The target is toxin YoeB from Candidatus Daviesbacteria, possibly a single domain of it.

Target sequence: MNLDPLRPKTVKYLQNHNLTTKFEKQVELLLRDFRHPGLHNELLEPKEFGVRSFRINRSYRALFIYDQDMDTIRIVKITKHYQ

Starting antibody Fv, with heavy and light chains each numbered sequentially: VH: QVQLQQSGADLVRPGASVKLSCTASGFTFTVPYQHWVKQRPEQGLEWIGRINPGNGRAKYAPKFQDKATLTADTSSNTAYLQLSSLTSEDTAVYYCGRIKGFDSWGQGTTLTVSS VL: DIVMTQSQKLMSTSVGDRVSITCKASQIALNKVAWYQQKPGQSPKPLIYLEKQGRTGVPDRFTGSGSGTDFTLTINNVQSDDLADYFCLQYIFIPDTFGAGTKLELK

Structure prediction before any mutation:
């Protein structure tokens, strides 16, 4: 499983909110076990768009798209949980 | 145990196309990702792309998207790299390989583009 | 594209020494870093996949370490047979990218 490069905007957002280390740990977990309970990996509504989220910490989630045929992930954005 | 045999050296003219081959033995060809890499003495190693032989889907480095086409034939355990609109910049050694999981690269194919 | 920087282009050493070859990624690489050895006229040979424990067919004197963006290949007890080019690779971000290489030579 591979990732598209993180956009500079996403990298800056992770740095500004001190999320970089926790994000790395959660991505490593995702790559090892896509369905790991600690990720809280969810398919978001509307489900036909294929956008998923995984938990970074209590306050933040990463939105992503998984291309199953190419086994690749694209991080779309980082967002606050329940804002 | 995995053996990757590449096609022999080739000399081609600018503007032509070429199709390089990589035949596998000693493993199941449907194991994900047959990779291709370009090597020039002063430019180092460049990843061209990868193909999943099981579904024929390929992913390319952006700089090779209009230059390279990857295909695979599971019946012959052979992956192909086609290079189009050849220029002198395409003169290189081309490797097929499995970059992770198994310790095997082909022996390389030297391509020379010359008028 | 993720840039893999090998700041040491050429290193001179002696048999029996310990050598450390470094590689820096322009973005986090999540331990998806590998090291390759290449001798003149040969294809690259994999030495280390940092995410994997144990290595078949590679001498124990080759070790990989690092995390985040900073990665190191260490060669303990350098042998004359270790004269080669060494490349790092990141394989988590598309496209996969190699370092420019470090040439190891003996004094």
């Amino acid at each position: 499983m591979n990732l598209d490069p993180l956009r500079p905007k996403t990298v800056k957002y992770l740095q500004n909110h001190n999320l970089t280390t926790k994000f790395e740990k959660q991505v490593e977990l995702l790559l090892r076990d896509f369905r790991h309970p600690g990720l809280h990996n969810e398919l978001l509504e509307p489900k036909e768009f294929g956008v998923r989220s995984f938990r970074i910490n209590r306050s933040y989630r990463a939105l992503f798209i998984y291309d199953q045929d190419m086994d690749t992930i694209r991080i779309v954005k980082i967002t606050k949980h329940y804002q | 145990q995995v053996q990757l045999q590449q096609s022999g050296a080739d000399l081609v003219r600018p503007g032509a196309s070429v199709k390089l081959s990589c035949t596998a033995s000693g493993f199941t060809f449907t194991v994900p990702y047959q990779h291709w890499v370009k090597q020039r003495p002063e430019q180092g190693l460049e990843w061209i792309g990868r193909i999943n032989p099981g579904n024929g889907r390929a992913k390319y480095a952006p700089k090779f998207q209009d230059k390279a086409t990857l295909t695979a034939d599971t019946s012959s355990n052979t992956a192909y790299l086609q290079l189009s609109s050849l220029t002198s910049e395409d003169t290189a050694v081309y490797y097929c390989g499995r970059i992770k999981g198994f310790d095997s690269w082909g022996q390389g194919t030297t391509l020379t583009v010359s008028s | 594209d993720i840039v893999m920087t090998q700041s040491q282009k050429l290193m001179s050493t002696s048999v029996g020494d310990r050598v450390s070859i470094t590689c820096k990624a322009s973005q986090i690489a999540l331990n998806k870093v590998a090291w390759y050895q290449q001798k003149p006229g040969q294809s690259p040979k994999p030495l280390i996949y940092l995410e994997k424990q144990g290595r078949t067919g590679v001498p124990d004197r080759f070790t990989g370490s690092g995390s985040g963006t900073d990665f190191t290949l260490t060669i303990n007890n350098v042998q004359s047979d270790d004269l080669a080019d060494y490349f790092c690779l990141q394989y988590i971000f598309i496209p996969d990218t190699f370092g420019a290489g470090t040439k190891l030579e003996l004094k």

All structures and binding effects here are computed predictions that experiments would have to confirm.

## Mutant 1: light I92L

Light I92 in CDR-L3 makes backbone hydrogen bonds to target N2 and L3 and packs against target L3 and L31. What happens when it becomes leucine?

Prediction: The mutant performs on a par with the starting design, which remains the reference, the best design so far. Leucine keeps the backbone bond to target L3 but loses the other contacts. The contacts do not explain why this costs so little.

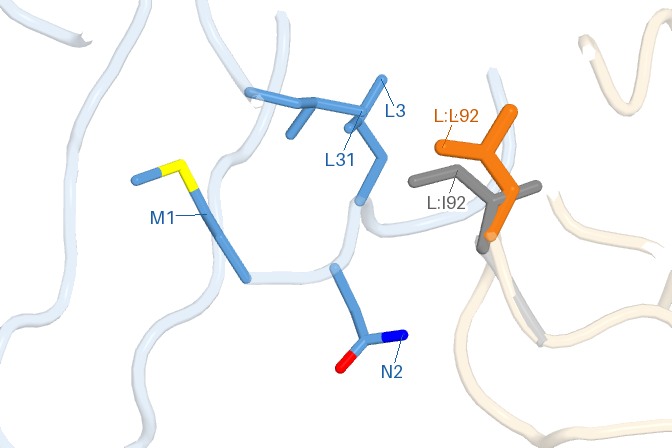
Light I92L near target M1, N2, L3 and L31, with the old side chain gray, the new one orange and target residues blue. Only one of the repeated predictions is pictured each time, with dashes for its possible hydrogen bonds; a bond that most other predictions lack is treated as absent in the text.

## Mutant 2: light Q27R

Light Q27 in CDR-L1 hydrogen-bonds to the backbone of target L6 and rests against target L6 and V11. How does arginine fare here?

Prediction: It underperforms by a wide margin in silico and is dropped. No reliable binding pose emerges, so its contacts are unknown. A longer, charged side chain may fit poorly beside these nonpolar residues.

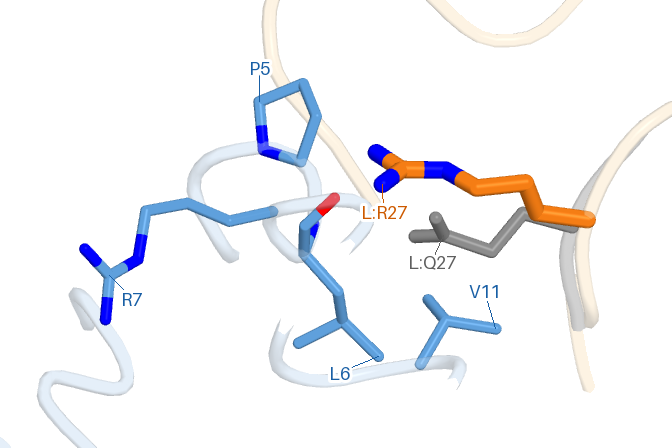
Light Q27R, overlaid on the reference pose, with target P5, L6, R7 and V11.

## Mutant 3: light L30A

Light L30 in CDR-L1 lies against E24 and V27 on a target helix. What does a change to alanine do?

Prediction: The mutant greatly underperforms the reference, and the model cannot place it with confidence. Alanine is probably too short to cover the helix surface as leucine does.

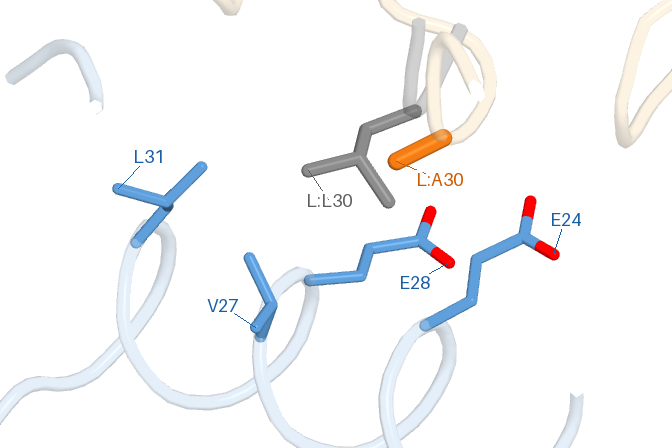
Light L30A beside target E24, V27, E28 and L31.

## Mutant 4: light F93E

The ring of light F93 in CDR-L3 lies along target loop residues L3, D4, P5 and L6. What is the effect of glutamate?

Prediction: Glutamate underperforms severely, so phenylalanine stays. The bound arrangement is uncertain, but the mutation plausibly removes a broad packing surface while bringing negative charge close to target D4.

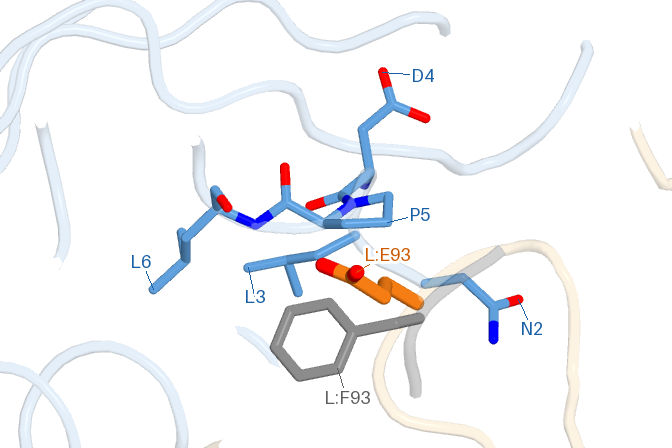
Light F93E, overlaid on the reference pose, with target N2 through L6.

## Mutant 5: light K32R and D96Y

Light K32 in CDR-L1 only grazes target L31, and light D96 in CDR-L3 has little contact with target N2. What if they become arginine and tyrosine, respectively?

Prediction: The pair outperforms the starting design in silico and becomes the reference. Light R32 forms a salt bridge with target E28, while light Y96 hydrogen-bonds to target N2 and packs against it. Arginine's broad charged tip and tyrosine's reach probably close gaps, though neither mutation can be credited alone.

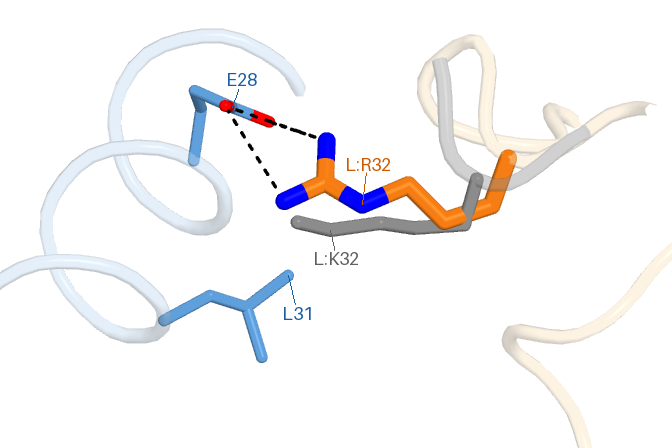
Light K32R with target E28 and L31.

## Mutant 6: light Q27Y

Light Q27 still bonds to the backbone of target L6 and touches target L6 and V11. How does tyrosine compare?

Prediction: This mutant strongly underperforms and is set aside. Tyrosine touches target L6 but loses the hydrogen bond and the contact with target V11. Light I2 and F93 lose packing against target P5 and D4, respectively, although the heavy chain gains contacts. Since arginine also fares poorly, the site may disfavor side chains larger than glutamine.

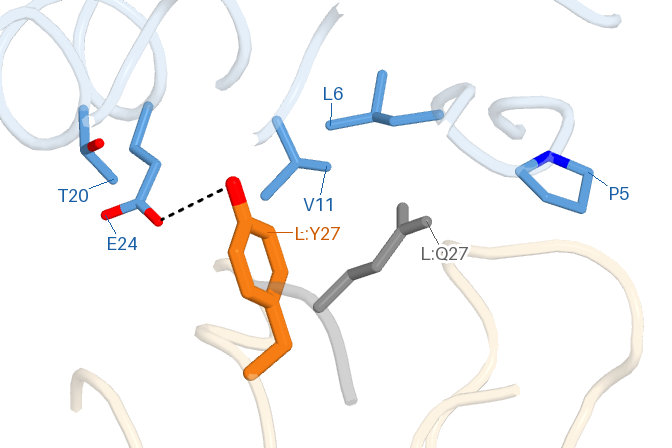
Light Q27Y among target P5, L6, V11, T20 and E24.

## Mutant 7: light L30Y

Leucine at light position 30 contacts target E24 and V27. What follows from putting tyrosine there?

Prediction: Tyrosine outperforms leucine in silico and joins light R32 and Y96 in the reference. It keeps both contacts and extends to target L3, E28 and L31, suggesting that a broad ring covers this helix face better. Heavy Y33 also gains backbone bonds to target D69 and M70. Light Q27 loses its hold on target L6, so that contact appears dispensable here.

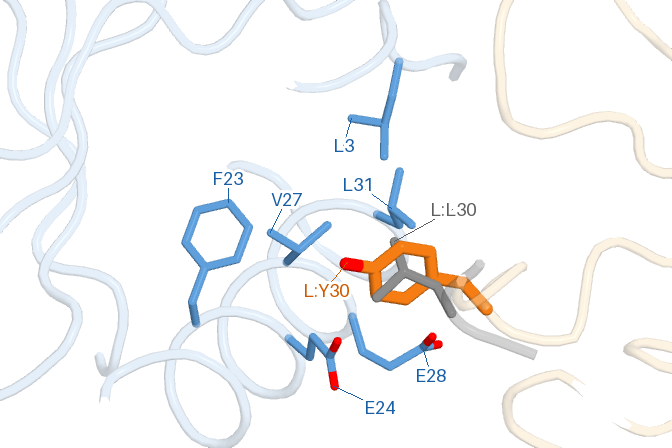
Light L30Y with target L3, F23, E24, V27, E28 and L31.

## Mutant 8: light I92L

Light I92 retains its backbone bonds to target N2 and L3, and now shares target L3 and L31 with light Y30. What does leucine do in this setting?

Prediction: This time it underperforms sharply, and isoleucine stays. Leucine keeps the packing but loses the bond to target N2. Light Y30 also loses target L3, and the salt bridge from light R32 to target E28 disappears. Side-chain shape may matter more with these new neighbors, which would explain why the starting design tolerates the same mutation.

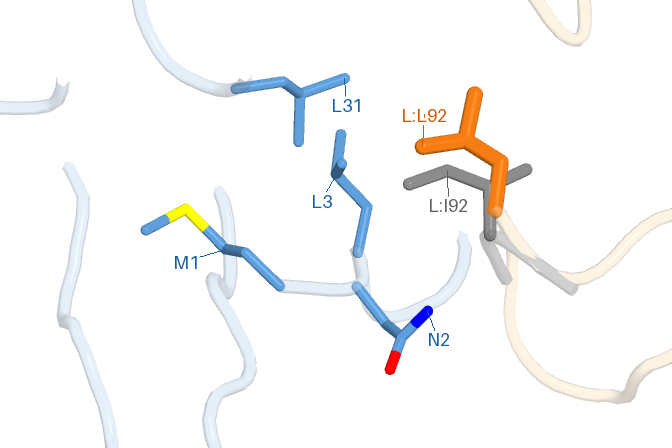
Light I92L beside target M1, N2, L3 and L31.

## Mutant 9: heavy R57F

Heavy R57 in CDR-H2 forms salt bridges with target D67 and D69 and lies against target D69 and M70. How does phenylalanine do in its place?

Prediction: The mutant underperforms in silico and is not kept. The ring preserves the packing but cannot form salt bridges, and heavy Y33 loses contacts with target D69 and M70. This acidic patch probably favors a positive charge.

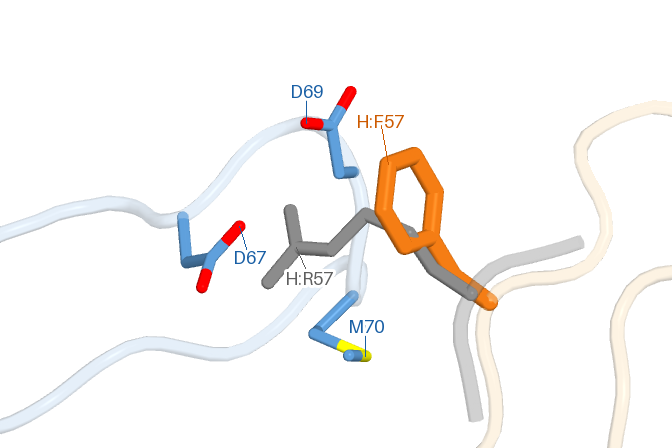
Heavy R57F with target D67, D69 and M70.

## Mutant 10: light Y30A

Light Y30 spans target L3, E24, V27, E28 and L31. What happens with alanine?

Prediction: Alanine underperforms by a large margin, leaving the reference unchanged. It touches only target E28. Light Q27 regains its contacts with target L6, but these apparently cannot replace the ring's coverage of the helix.

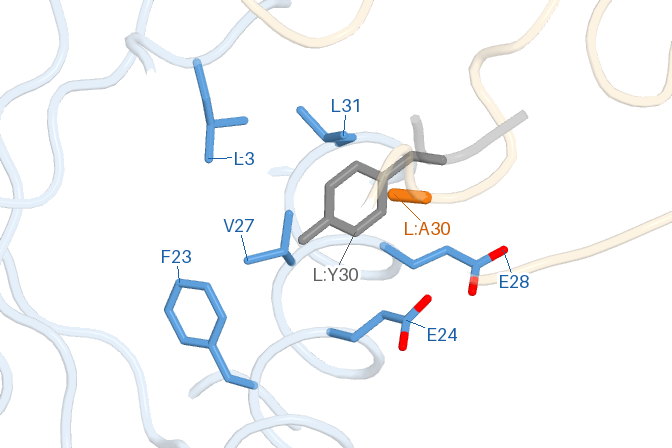
Light Y30A with target L3, F23, E24, V27, E28 and L31.

## Mutant 11: light Y30A and F93Y

Light Y30 covers the target helix and target L3, while light F93 meets target L3, D4 and P5. How does alanine at the first site combine with tyrosine at the second?

Prediction: The combination heavily underperforms the reference. Light A30 makes only a backbone hydrogen bond to target E24, and light Y93 touches target L3 and P5 but no longer D4. Light Y30A is very costly alone, so the effect of the added hydroxyl is unclear.

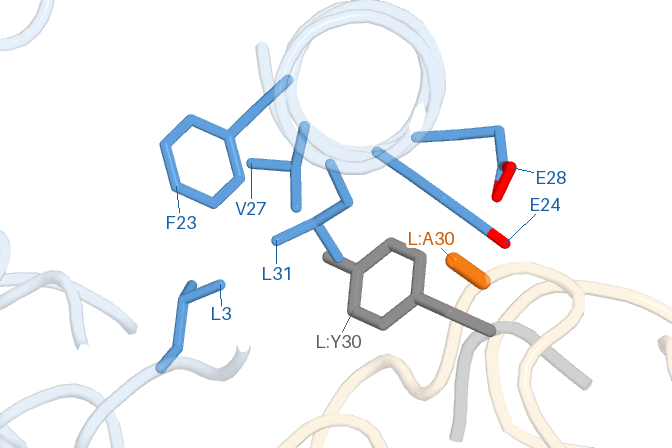
Light Y30A in the double mutant, near target L3, F23, E24, V27, E28 and L31.

## Mutant 12: light Y30A and I94T

Light I94 in CDR-L3 packs against target N2 and pairs its backbone with that of target L3. What if it becomes threonine while light Y30, on the target helix, becomes alanine?

Prediction: This pair also greatly underperforms and is discarded. There is no dependable pose from which to read contacts. Losing the ring at light position 30 could account for the result, so threonine cannot be judged separately.

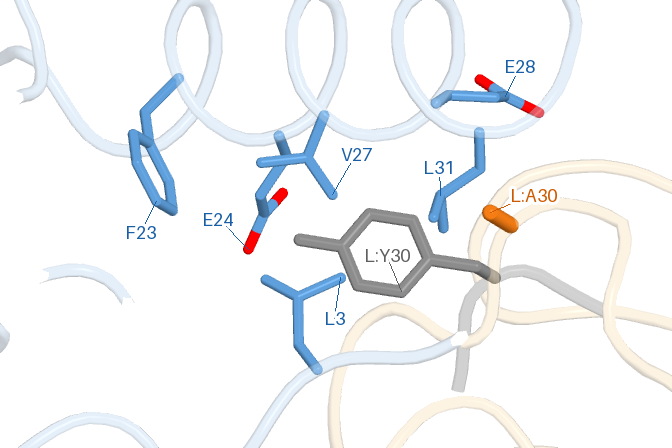
The light Y30A site with target L3, F23, E24, V27, E28 and L31.

## Mutant 13: light F93G

Light F93 rests on target L3, D4 and P5. What does glycine do here?

Prediction: Glycine underperforms markedly in silico, and the reference stands. It only brushes target N2 and L3, and neighboring light I94 loses its backbone bond to target L3. Besides removing the packing surface, glycine may loosen the loop that aligns the two backbones.

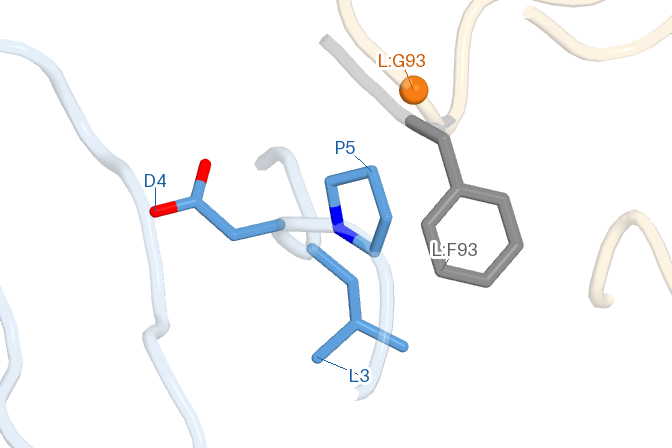
Light F93G beside target L3, D4 and P5.

## Mutant 14: heavy G101D and light I92L

Heavy G101 in CDR-H3 has no consistent target contact. Light I92 bonds through its backbone to target N2 and L3 and touches target L3 and L31. How do aspartate and leucine, respectively, fare?

Prediction: Together they underperform by a wide margin, and neither is kept. Heavy D101 finds no lasting partner, and light L92 keeps the local contacts. As in mutant 8, however, light Y30 loses target L3 and light R32 loses its salt bridge. This points to leucine disturbing its neighbors and leaves the role of aspartate unresolved.

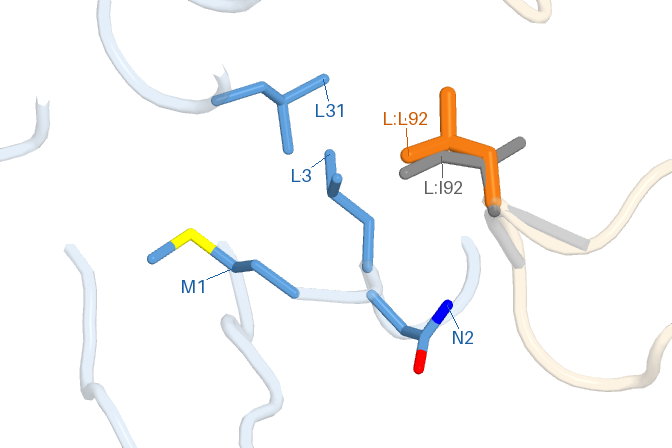
Light I92L in the double mutant, with target M1, N2, L3 and L31.

## Mutant 15: heavy N55K

Heavy N55 in CDR-H2 hydrogen-bonds to target D69. What is the effect of lysine?

Prediction: The mutant outperforms the reference in silico and replaces it. Lysine lies against target D69 without the hydrogen bond. Extra positive charge near the acidic patch may help, but no salt bridge appears for this lysine, so contacts alone do not explain the gain.

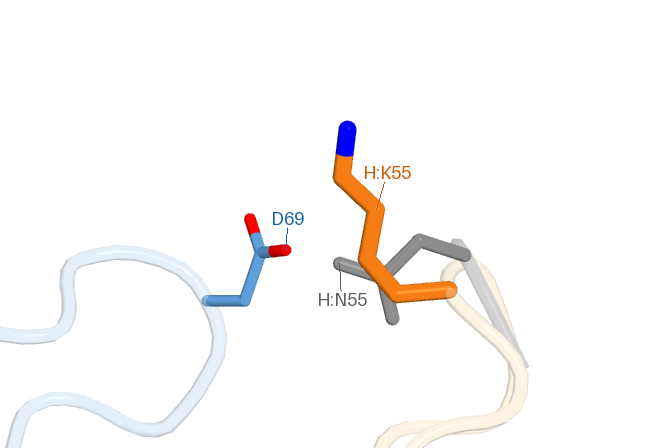
Heavy N55K beside target D69.

## Mutant 16: heavy R57F

With heavy K55 nearby, heavy R57 still forms salt bridges with target D67 and D69 and contacts target M70. How does phenylalanine compare now?

Prediction: It underperforms again, so arginine stays. Packing against target D69 and M70 survives, but the salt bridges go, along with the contacts of heavy Y33 to those two residues. The nearby lysine apparently cannot stand in for arginine's well-placed charge.

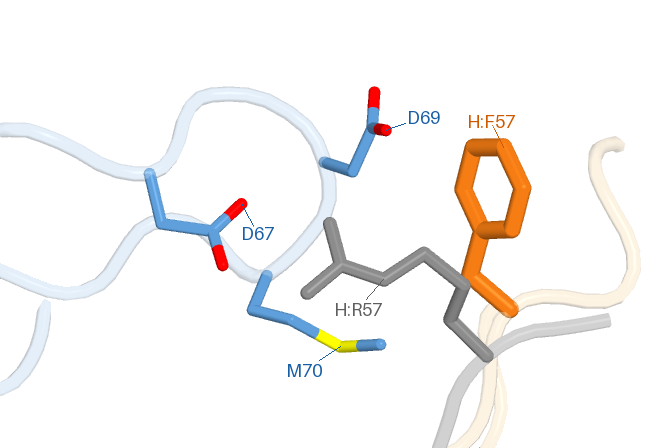
Heavy R57F near target D67, D69 and M70.

## Mutant 17: light Y30A

In the reference carrying heavy K55, light Y30 still covers target L3, E24, V27, E28 and L31. What does alanine do in this background?

Prediction: The mutant underperforms severely in silico. Alanine only skims target E24 and E28, and heavy Y33 loses its backbone bonds to target D69 and M70. As with the earlier alanine mutants, lost helix coverage is the likely cause.

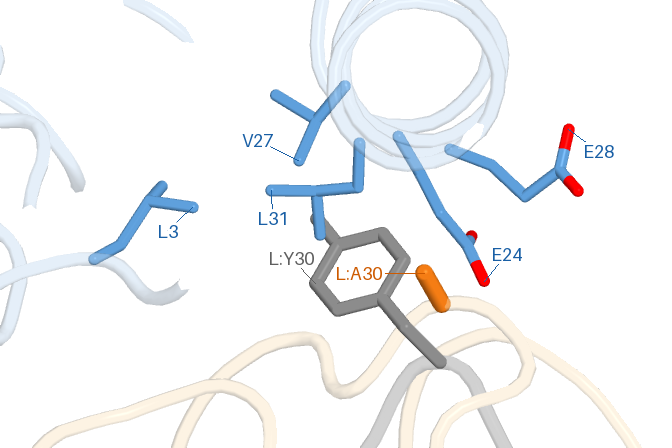
Light Y30A with target L3, E24, V27, E28 and L31.

## What the predictions favor

The best design is mutant 15, which carries heavy N55K and light L30Y, K32R and D96Y. It far outperforms the starting design in silico, and its interface is modelled with confidence.

Its sequence: VH: QVQLQQSGADLVRPGASVKLSCTASGFTFTVPYQHWVKQRPEQGLEWIGRINPGKGRAKYAPKFQDKATLTADTSSNTAYLQLSSLTSEDTAVYYCGRIKGFDSWGQGTTLTVSS VL: DIVMTQSQKLMSTSVGDRVSITCKASQIAYNRVAWYQQKPGQSPKPLIYLEKQGRTGVPDRFTGSGSGTDFTLTINNVQSDDLADYFCLQYIFIPYTFGAGTKLELK

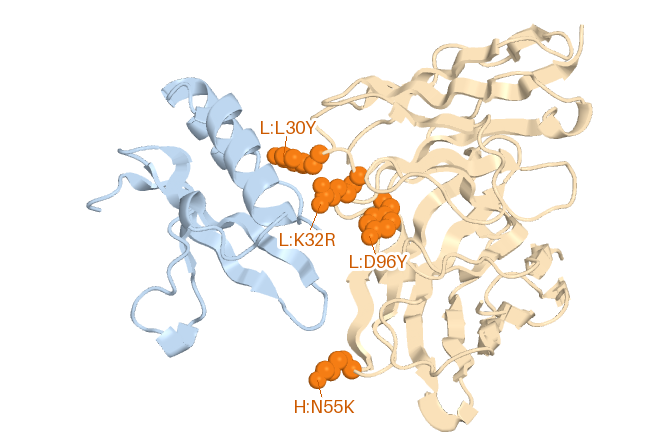
The whole final complex, with the target pale blue, the binder pale orange and side chains that differ from the start as orange spheres.

On the target helix from E24 to L31, the predictions favor a broad side chain at light position 30: tyrosine over leucine, and either far over alanine. They also favor light R32 and Y96, tested only together, which offer a positive charge to target E28 and a hydrogen-bonding ring to target N2.

Along the target's N-terminal loop, the modelled interface rests on backbone hydrogen bonds from light Y91, I92 and I94 and on the aromatic ring of light F93. At target D67 and D69, the predictions favor positive side chains, heavy R57 and K55, while heavy Y33, R50 and K59, none of them varied, surround target M70.

For predicted binding, the changes to avoid are alanine at light 30, glycine or glutamate at light 93, arginine or tyrosine at light 27, and phenylalanine at heavy 57. Leucine at light 92 is also disfavored once light Y30, R32 and Y96 are in place.